A methionine in a loop near the end of the target chain stood out at this site, with side chains from both of the binder's helices gathered around it. The target was an HTH asnC-type domain-containing protein, and the design was a 68-residue minibinder.

Target sequence: MLDETDRRLLTALQKNAHLTAQELGQQLNLSSSQAGRRRQRLEADGYIRGYHARLDPVRMGLNVQGFVQVHLGTHGPEHSASFARLMATRPEIVSVWTMTGDADYLLRVYCDDLPSLNRLIHDVLLPHQAVSRVHSQIVMDQLKQDGPLPT

Starting design: GLPPPQKVRSSDKDETERVYLIQFAALVRYRAVKARAEATGDPALKAEAAELHAYLKGFSLVIPKPKQ

Predicted structure:
């Protein structure tokens, strides 16, 4: 389980993933080897799931961030698996959740523009045999990015 | 100015594209006006950004599968 030193290490890494074992040790009052072993254990145990660059969507030409609700008209494990495979093929769809409530799926999408989102909906999502309707919401402002998780 | 915000339930690809184009134009304008309002403090730009914000909030787009 996590001790207090582990939690401090995770907090530091979420702020700066480039910290060396020496820098972590200095911040946490550990030797470099102690900090390195803790980091490696937290990685091996799955508390640290990976390290990734975060891109600016607008600089990449991705001017639309949308949240798309998908409702299925036909339910069943074969239809759900087929739809999940379809969603996995689309790089525009960066996150997918199953949801409580009326919609079956919530998709976070990035597209160049709204005509591109319209094509994703009409040419990819709606033609799938299980899908009955789509409701989209377009992000006006993202007031907070994905922040660090509390530890 | 702006056309009334559109609450649309339509399976027609051309109609939903038209609605999205109106919405996108407003979104682009909103972002530009908001950025300038923040940079200058201009009350007229702040008021225009608020109007665009309210306009954008009025859009709703539901796209059912075509009946055929």
């Amino acid at each position: 389980m996590l001790d207090e030193t582990d939690r401090r290490l995770l907090t530091a890494l979420q702020k700066n993933a480039h910290l060396t074992a020496q820098e972590l040790g200095q911040q946490l009052n550990l030797s470099s080897s102690q900090a390195g072993r803790r980091r490696q254990r937290l990685e091996a145990d799955g508390y640290i799931r990976g390290y990734h660059a975060r891109l600016d969507p607008v600089r990449m030409g991705l001017n639309v961030q949308g949240f798309v609700q998908v409702h299925l008209g036909t339910h069943g494990p074969e239809h759900s698996a087929s739809f999940a495979r379809l969603m996995a093929t689309r790089p525009e769809i960066v996150s997918v959740w199953t949801m409580t409530g009326d919609a079956d799926y919530l998709l976070r999408v990035y597209c160049d523009d709204l005509p591109s989102l319209n094509r994703l909906i009409h040419d990819v999502l709606l033609p799938h045999q299980a899908v009955s309707r789509v409701h989209s919401q377009i992000v006006m402002d993202q007031l907070k990015q994905d922040g660090p998780l509390p530890t | 100015g702006l056309p009334p915000p559109q609450k649309v339930r339509s399976s027609d690809k051309d109609e939903t594209e038209r609605v999205y184009l109106i919405q996108f134009a407003a979104l682009v304008r909103y972002r530009a006006v908001k950025a300038r309002a923040e940079a200058t403090g201009d009350p007229a730009l702040k008021a225009e950004a608020a109007e665009l914000h309210a306009y954008l909030k009025g859009f709703s787009l539901v796209i059912p599968k075509p009946k055929q």

That methionine was M140. The binder's first helix also lay against the target helix bearing L114, N118 and H122, while its second strand paired with the target strand from S132 to S136. All structures and shifts in binding described here came from computation, not experiment. At each step, a script changed the reference, meaning the best design so far, and only improvements were carried forward.

## Step 1: I63Y

I63Y, in the binder's second strand, ranked lower. Isoleucine had rested against target I121 and L126. Tyrosine kept those contacts and added others, including a hydrogen bond to target N118, but binder Y20 lost its packing on I121 and binder K65 on L126. The larger ring may have crowded its neighbours.

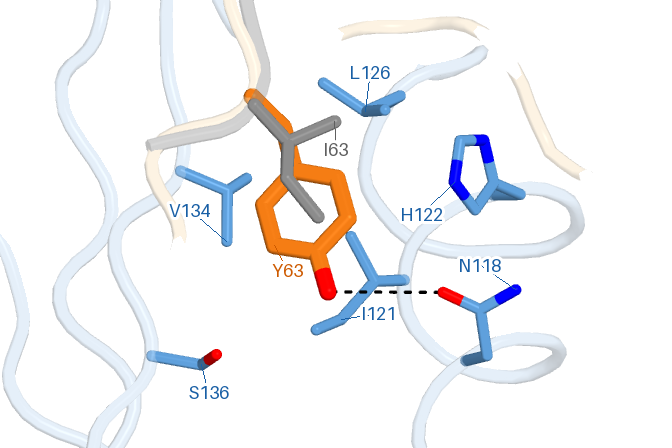
I63Y, with the old side chain in gray, the new one in orange, and target residues including N118, I121 and L126 in blue. These views use one predicted model apiece and draw its polar contacts as dashes; the text follows the consensus of the predictions, so the two can differ.

## Step 2: K65I

K65I, in the loop after that strand, was expected to reduce affinity. Lysine had hydrogen-bonded to the target backbone at L126, H128 and V131. Isoleucine preserved the backbone pairing with target S132, but its side chain cannot donate hydrogen bonds, which probably explained the drop.

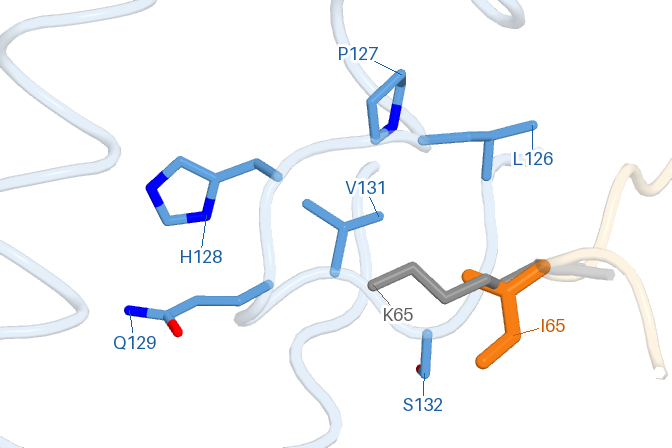
K65I beside target L126, H128, V131 and S132.

## Step 3: F24N

The ranking hardly moved with F24N in the first helix, so phenylalanine stayed. Its ring had covered target N63, V64, D113 and L114. Asparagine reached only L114 but hydrogen-bonded to its backbone, apparently an even trade for the lost packing.

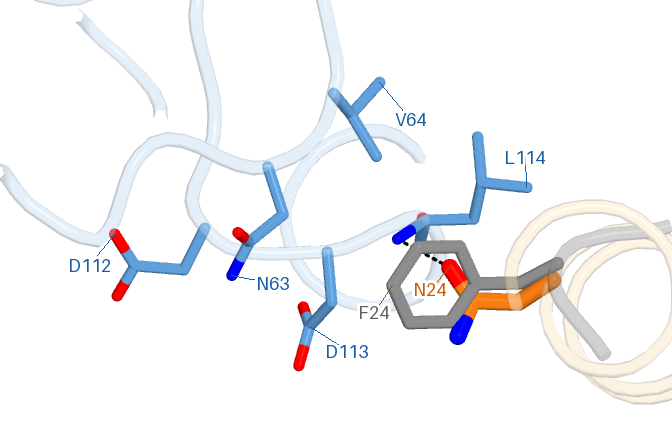
F24N with target N63, V64, D113 and L114.

## Step 4: T16V

T16V, earlier in the same helix, ranked below the reference. Threonine had hydrogen-bonded to target N118 and H122, whereas valine merely leaned on H122, and some contacts farther along the helix disappeared. The two side chains are similar in shape, which pointed to the missing hydroxyl.

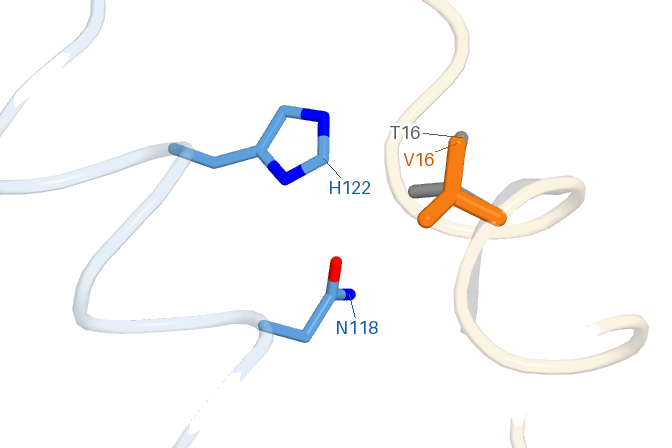
T16V next to target N118 and H122.

## Step 5: Q23M and L61M

Together, Q23M and L61M ranked higher and became the new reference. In the first helix, glutamine had packed against target L114, while methionine only grazed L114 and I138. In the strand, binder position 61 kept its backbone bond to target S136. These contacts did not explain the gain, and neither change could be credited alone.

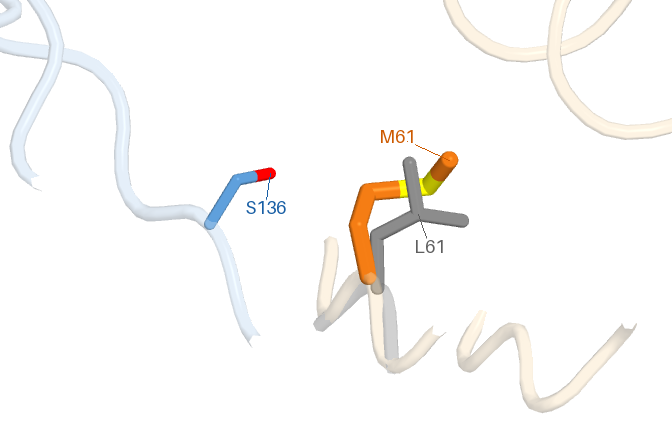
L61M alongside target S136.

## Step 6: I63W

With I63W, the design ranked far lower. Isoleucine had fitted against target I121 and L126 while pairing with the backbone of V134. The tryptophan variant could not be placed reliably, leaving its contacts unknown. As with tyrosine, excess bulk was a plausible cause.

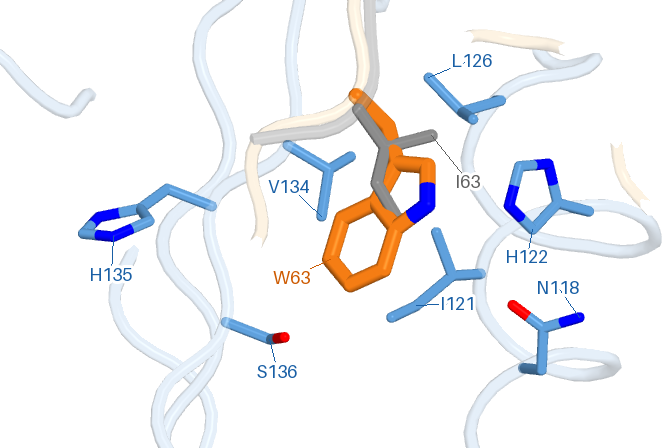
I63W among target I121, H122, L126 and V134.

## Step 7: P64L

P64L, in the second strand, was expected to enhance affinity and was kept. Proline had only skimmed the target, but leucine lay against target R133. Binder K57 also gained packing on target M140, and binder I63 on target H122. Leucine may have offered both a better reach and a backbone more suited to a strand.

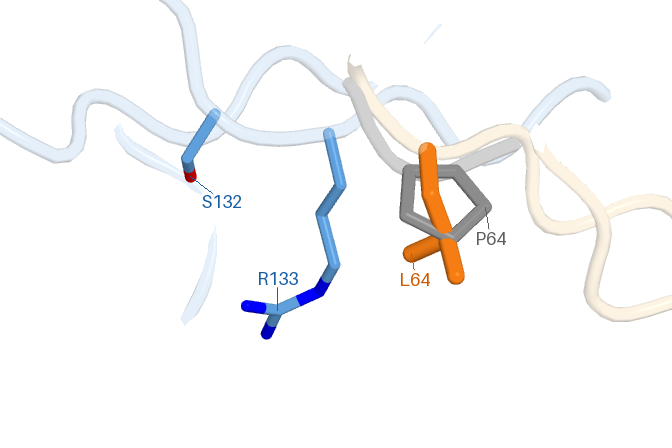
P64L near target S132 and R133.

## Step 8: T16V

Tried on the updated reference, T16V ranked far lower. The hydrogen bonds to target N118 and H122 again gave way to simple packing on H122, and binder I63 lost touch with target L126. This strengthened the case for a hydroxyl facing that polar pair.

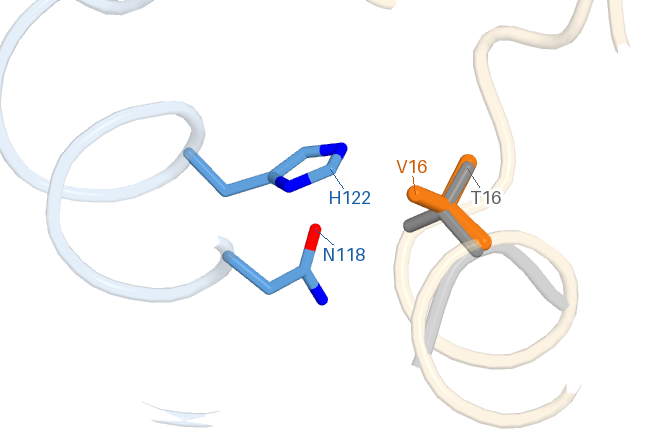
T16V with target N118 and H122.

## Step 9: E17K and Y20R

A large loss of affinity was predicted for E17K with Y20R, both in the first helix. Glutamate had scarcely met the target, whereas tyrosine had packed against target L114, L117 and N118 and hydrogen-bonded to S136. No dependable arrangement emerged for the variant. Putting a charge against those leucines was a likely culprit, though it was not tested alone.

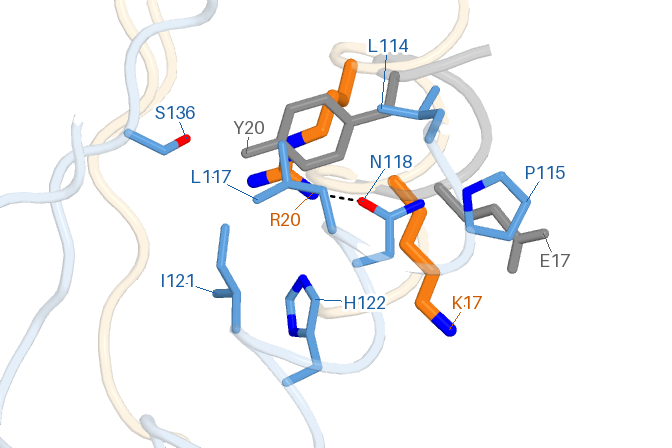
Y20R and E17K with target L114, P115, L117, N118 and S136.

## Step 10: E17R

E17R ranked about level with the reference and was not adopted. Like glutamate, arginine only brushed target P115 and N118. Reversing the charge here seemed to matter little, casting further suspicion on Y20R in the previous step.

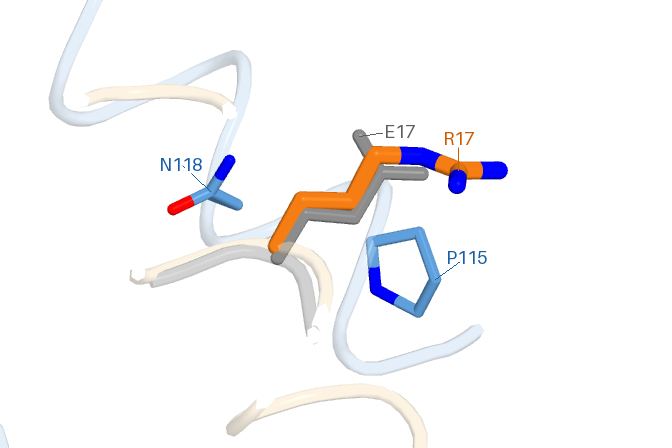
E17R near target P115 and N118.

## Step 11: T16V and M61L

Combining T16V with the reversion M61L sent the design far down the ranking. Binder position 61 held its backbone bond to target S136, but valine again lacked the bonds to target N118 and H122. T16V alone had caused a large drop on this same reference, so it could have accounted for the result.

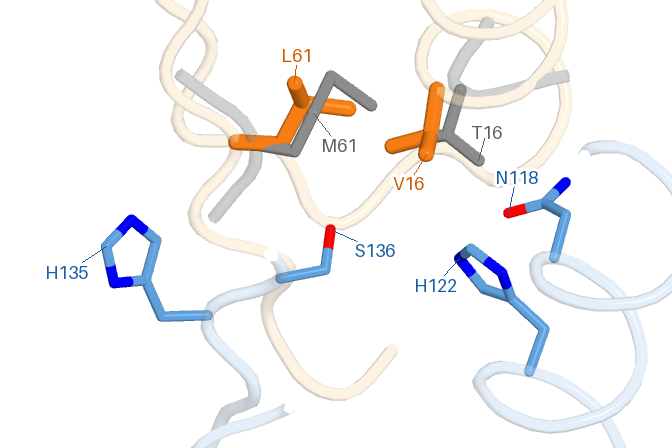
M61L and T16V with target N118, H122, H135 and S136.

## Step 12: E17S

E17S ranked lower. Glutamate had lightly touched target P115 and N118, serine only the latter, and binder L27 lost its packing on target M140. The local contacts explained little. Serine favors helices less than glutamate or arginine does, so it may have unsettled the first helix.

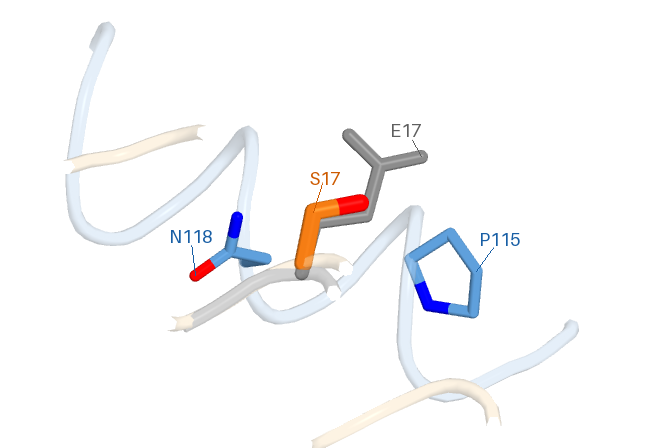
E17S beside target P115 and N118.

## Step 13: F24Q

Predicted affinity rose with F24Q, which joined the reference. Glutamine gave up the ring's contacts with target N63 and V64, kept those with D113 and L114, and hydrogen-bonded to the L114 backbone. Asparagine, on an earlier reference, had made that bond without packing on D113. Glutamine's extra length may have allowed it to do both.

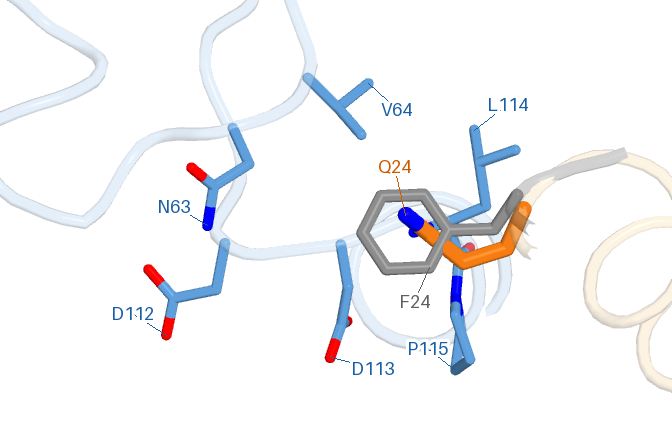
F24Q among target N63, V64, D113 and L114.

## Step 14: L27P

L27P, within the first helix, ranked far below the reference. Leucine had pressed against target M140, while proline barely reached I138. Contacts shifted along the helix, and binder Y30 lost its hydrogen bond to target D141. Proline lacks the backbone hydrogen that a helix relies on, so distortion probably compounded the lost packing.

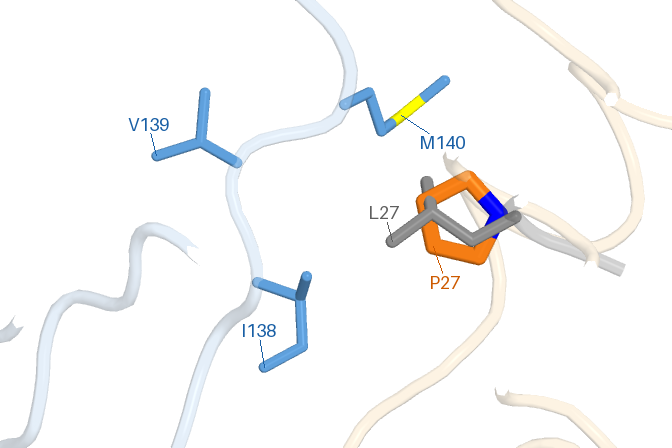
L27P with target I138, V139 and M140.

## Step 15: Y30K

Y30K, farther along that helix, left expected affinity essentially unchanged, and tyrosine stayed. It had packed against target M140 and D141 and hydrogen-bonded to the latter. Lysine formed a salt bridge with D141 instead, which may have offset those losses.

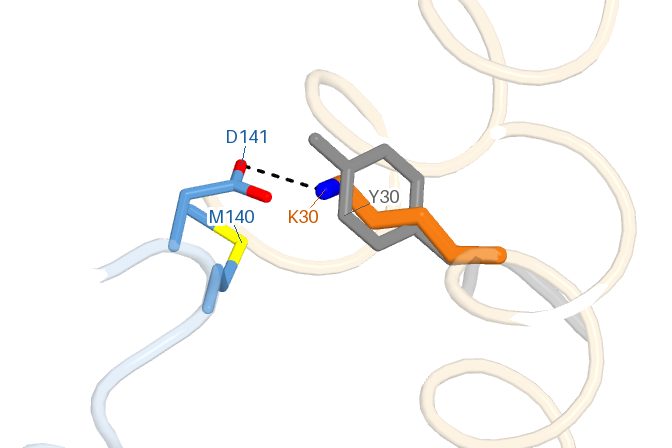
Y30K next to target M140 and D141.

## Step 16: M23W and K65L

The pair M23W and K65L ranked much lower. Tryptophan settled against target L114 and I138, which methionine had only grazed. Leucine retained lysine's packing but lost its hydrogen bonds to the target backbone at H128, Q129 and V131. That echoed K65I, although tryptophan's share in the drop remained unknown.

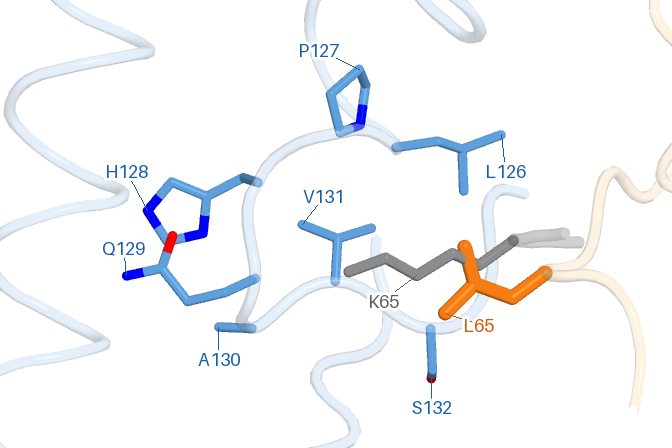
K65L beside target H128, Q129, V131 and S132.

## Step 17: L64Q

L64Q roughly tied with the reference, which kept its leucine. Both side chains lay against target R133. Since a polar residue served about as well, the earlier gain here may have owed more to replacing proline than to adding a hydrophobic group.

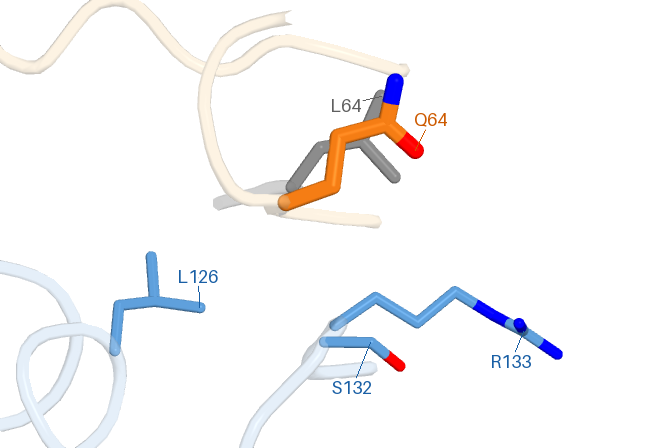
L64Q with target L126, S132 and R133.

## Step 18: T16S and Y20F

T16S with Y20F was expected to reduce affinity. Serine preserved the hydrogen bonds to target N118 and H122. Phenylalanine kept the ring's packing and added target I121, but lost the bond to S136. That loss was a plausible cause, though removing threonine's methyl group could also have mattered.

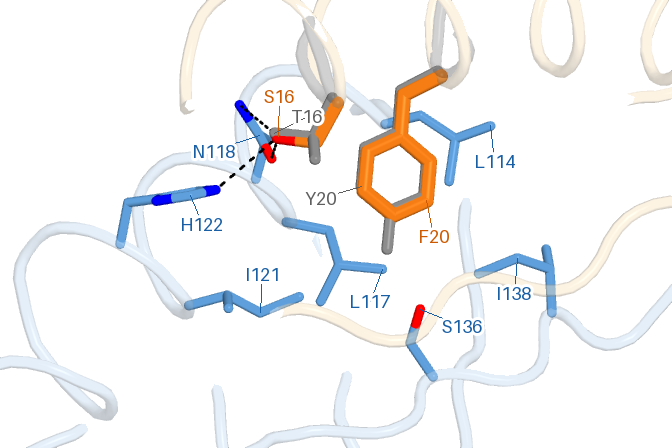
Y20F and T16S with target L114, N118, I121, H122 and S136.

## Step 19: H53W and M61N

H53W in the second helix, together with M61N in the strand, ranked far lower. Tryptophan packed against target M140 as histidine had, and asparagine retained the backbone bond to target S136. The contacts offered no explanation, and the two effects could not be separated.

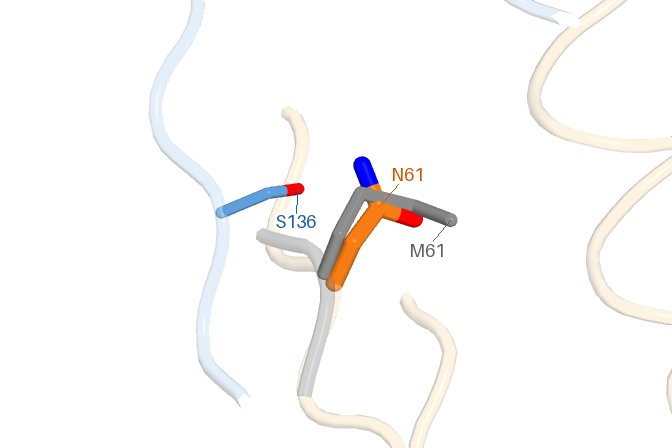
M61N alongside target S136.

## What the predictions favored

The best design came from step 13 and ranked far higher than the start. It carried Q23M, F24Q, L61M and P64L.

Final design: GLPPPQKVRSSDKDETERVYLIMQAALVRYRAVKARAEATGDPALKAEAAELHAYLKGFSMVILKPKQ

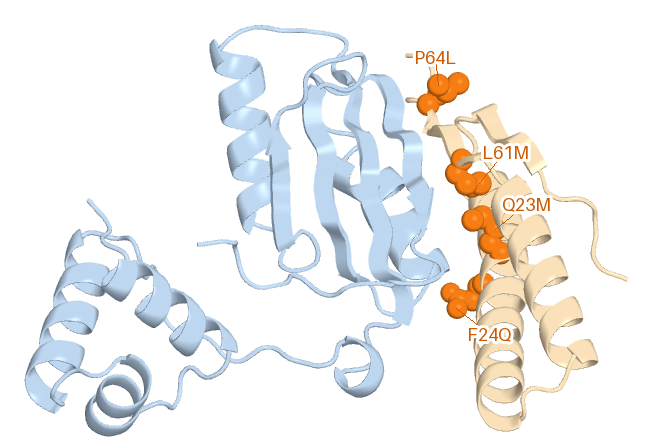
The final complex, with the target in pale blue, the binder in pale orange, and side chains that differ from the start as orange spheres.

Against the target helix, the predictions favored hydrogen bonds set within close packing. That meant threonine at binder position 16 for target N118 and H122, and glutamine at 24 for the backbone of target L114. Tyrosine at 20 appeared to supply both a ring for the target's leucines and a hydroxyl for S136, although it was only ever changed alongside another residue.

Along the target strand, they favored backbone pairing, with a compact isoleucine at binder position 63, leucine or glutamine at 64, and lysine at 65 to bond with the backbone of the adjoining target loop. Methionines at binder positions 23 and 61 helped as a pair. Around target M140, the best design retained binder L27, H53, L56 and K57, while either tyrosine or lysine at 30 suited target D141.

The binder changes to avoid, by these predictions, were valine at 16, large aromatic rings at 63, purely hydrophobic side chains at 65, and residues that might weaken the first helix, such as serine at 17 and especially proline at 27.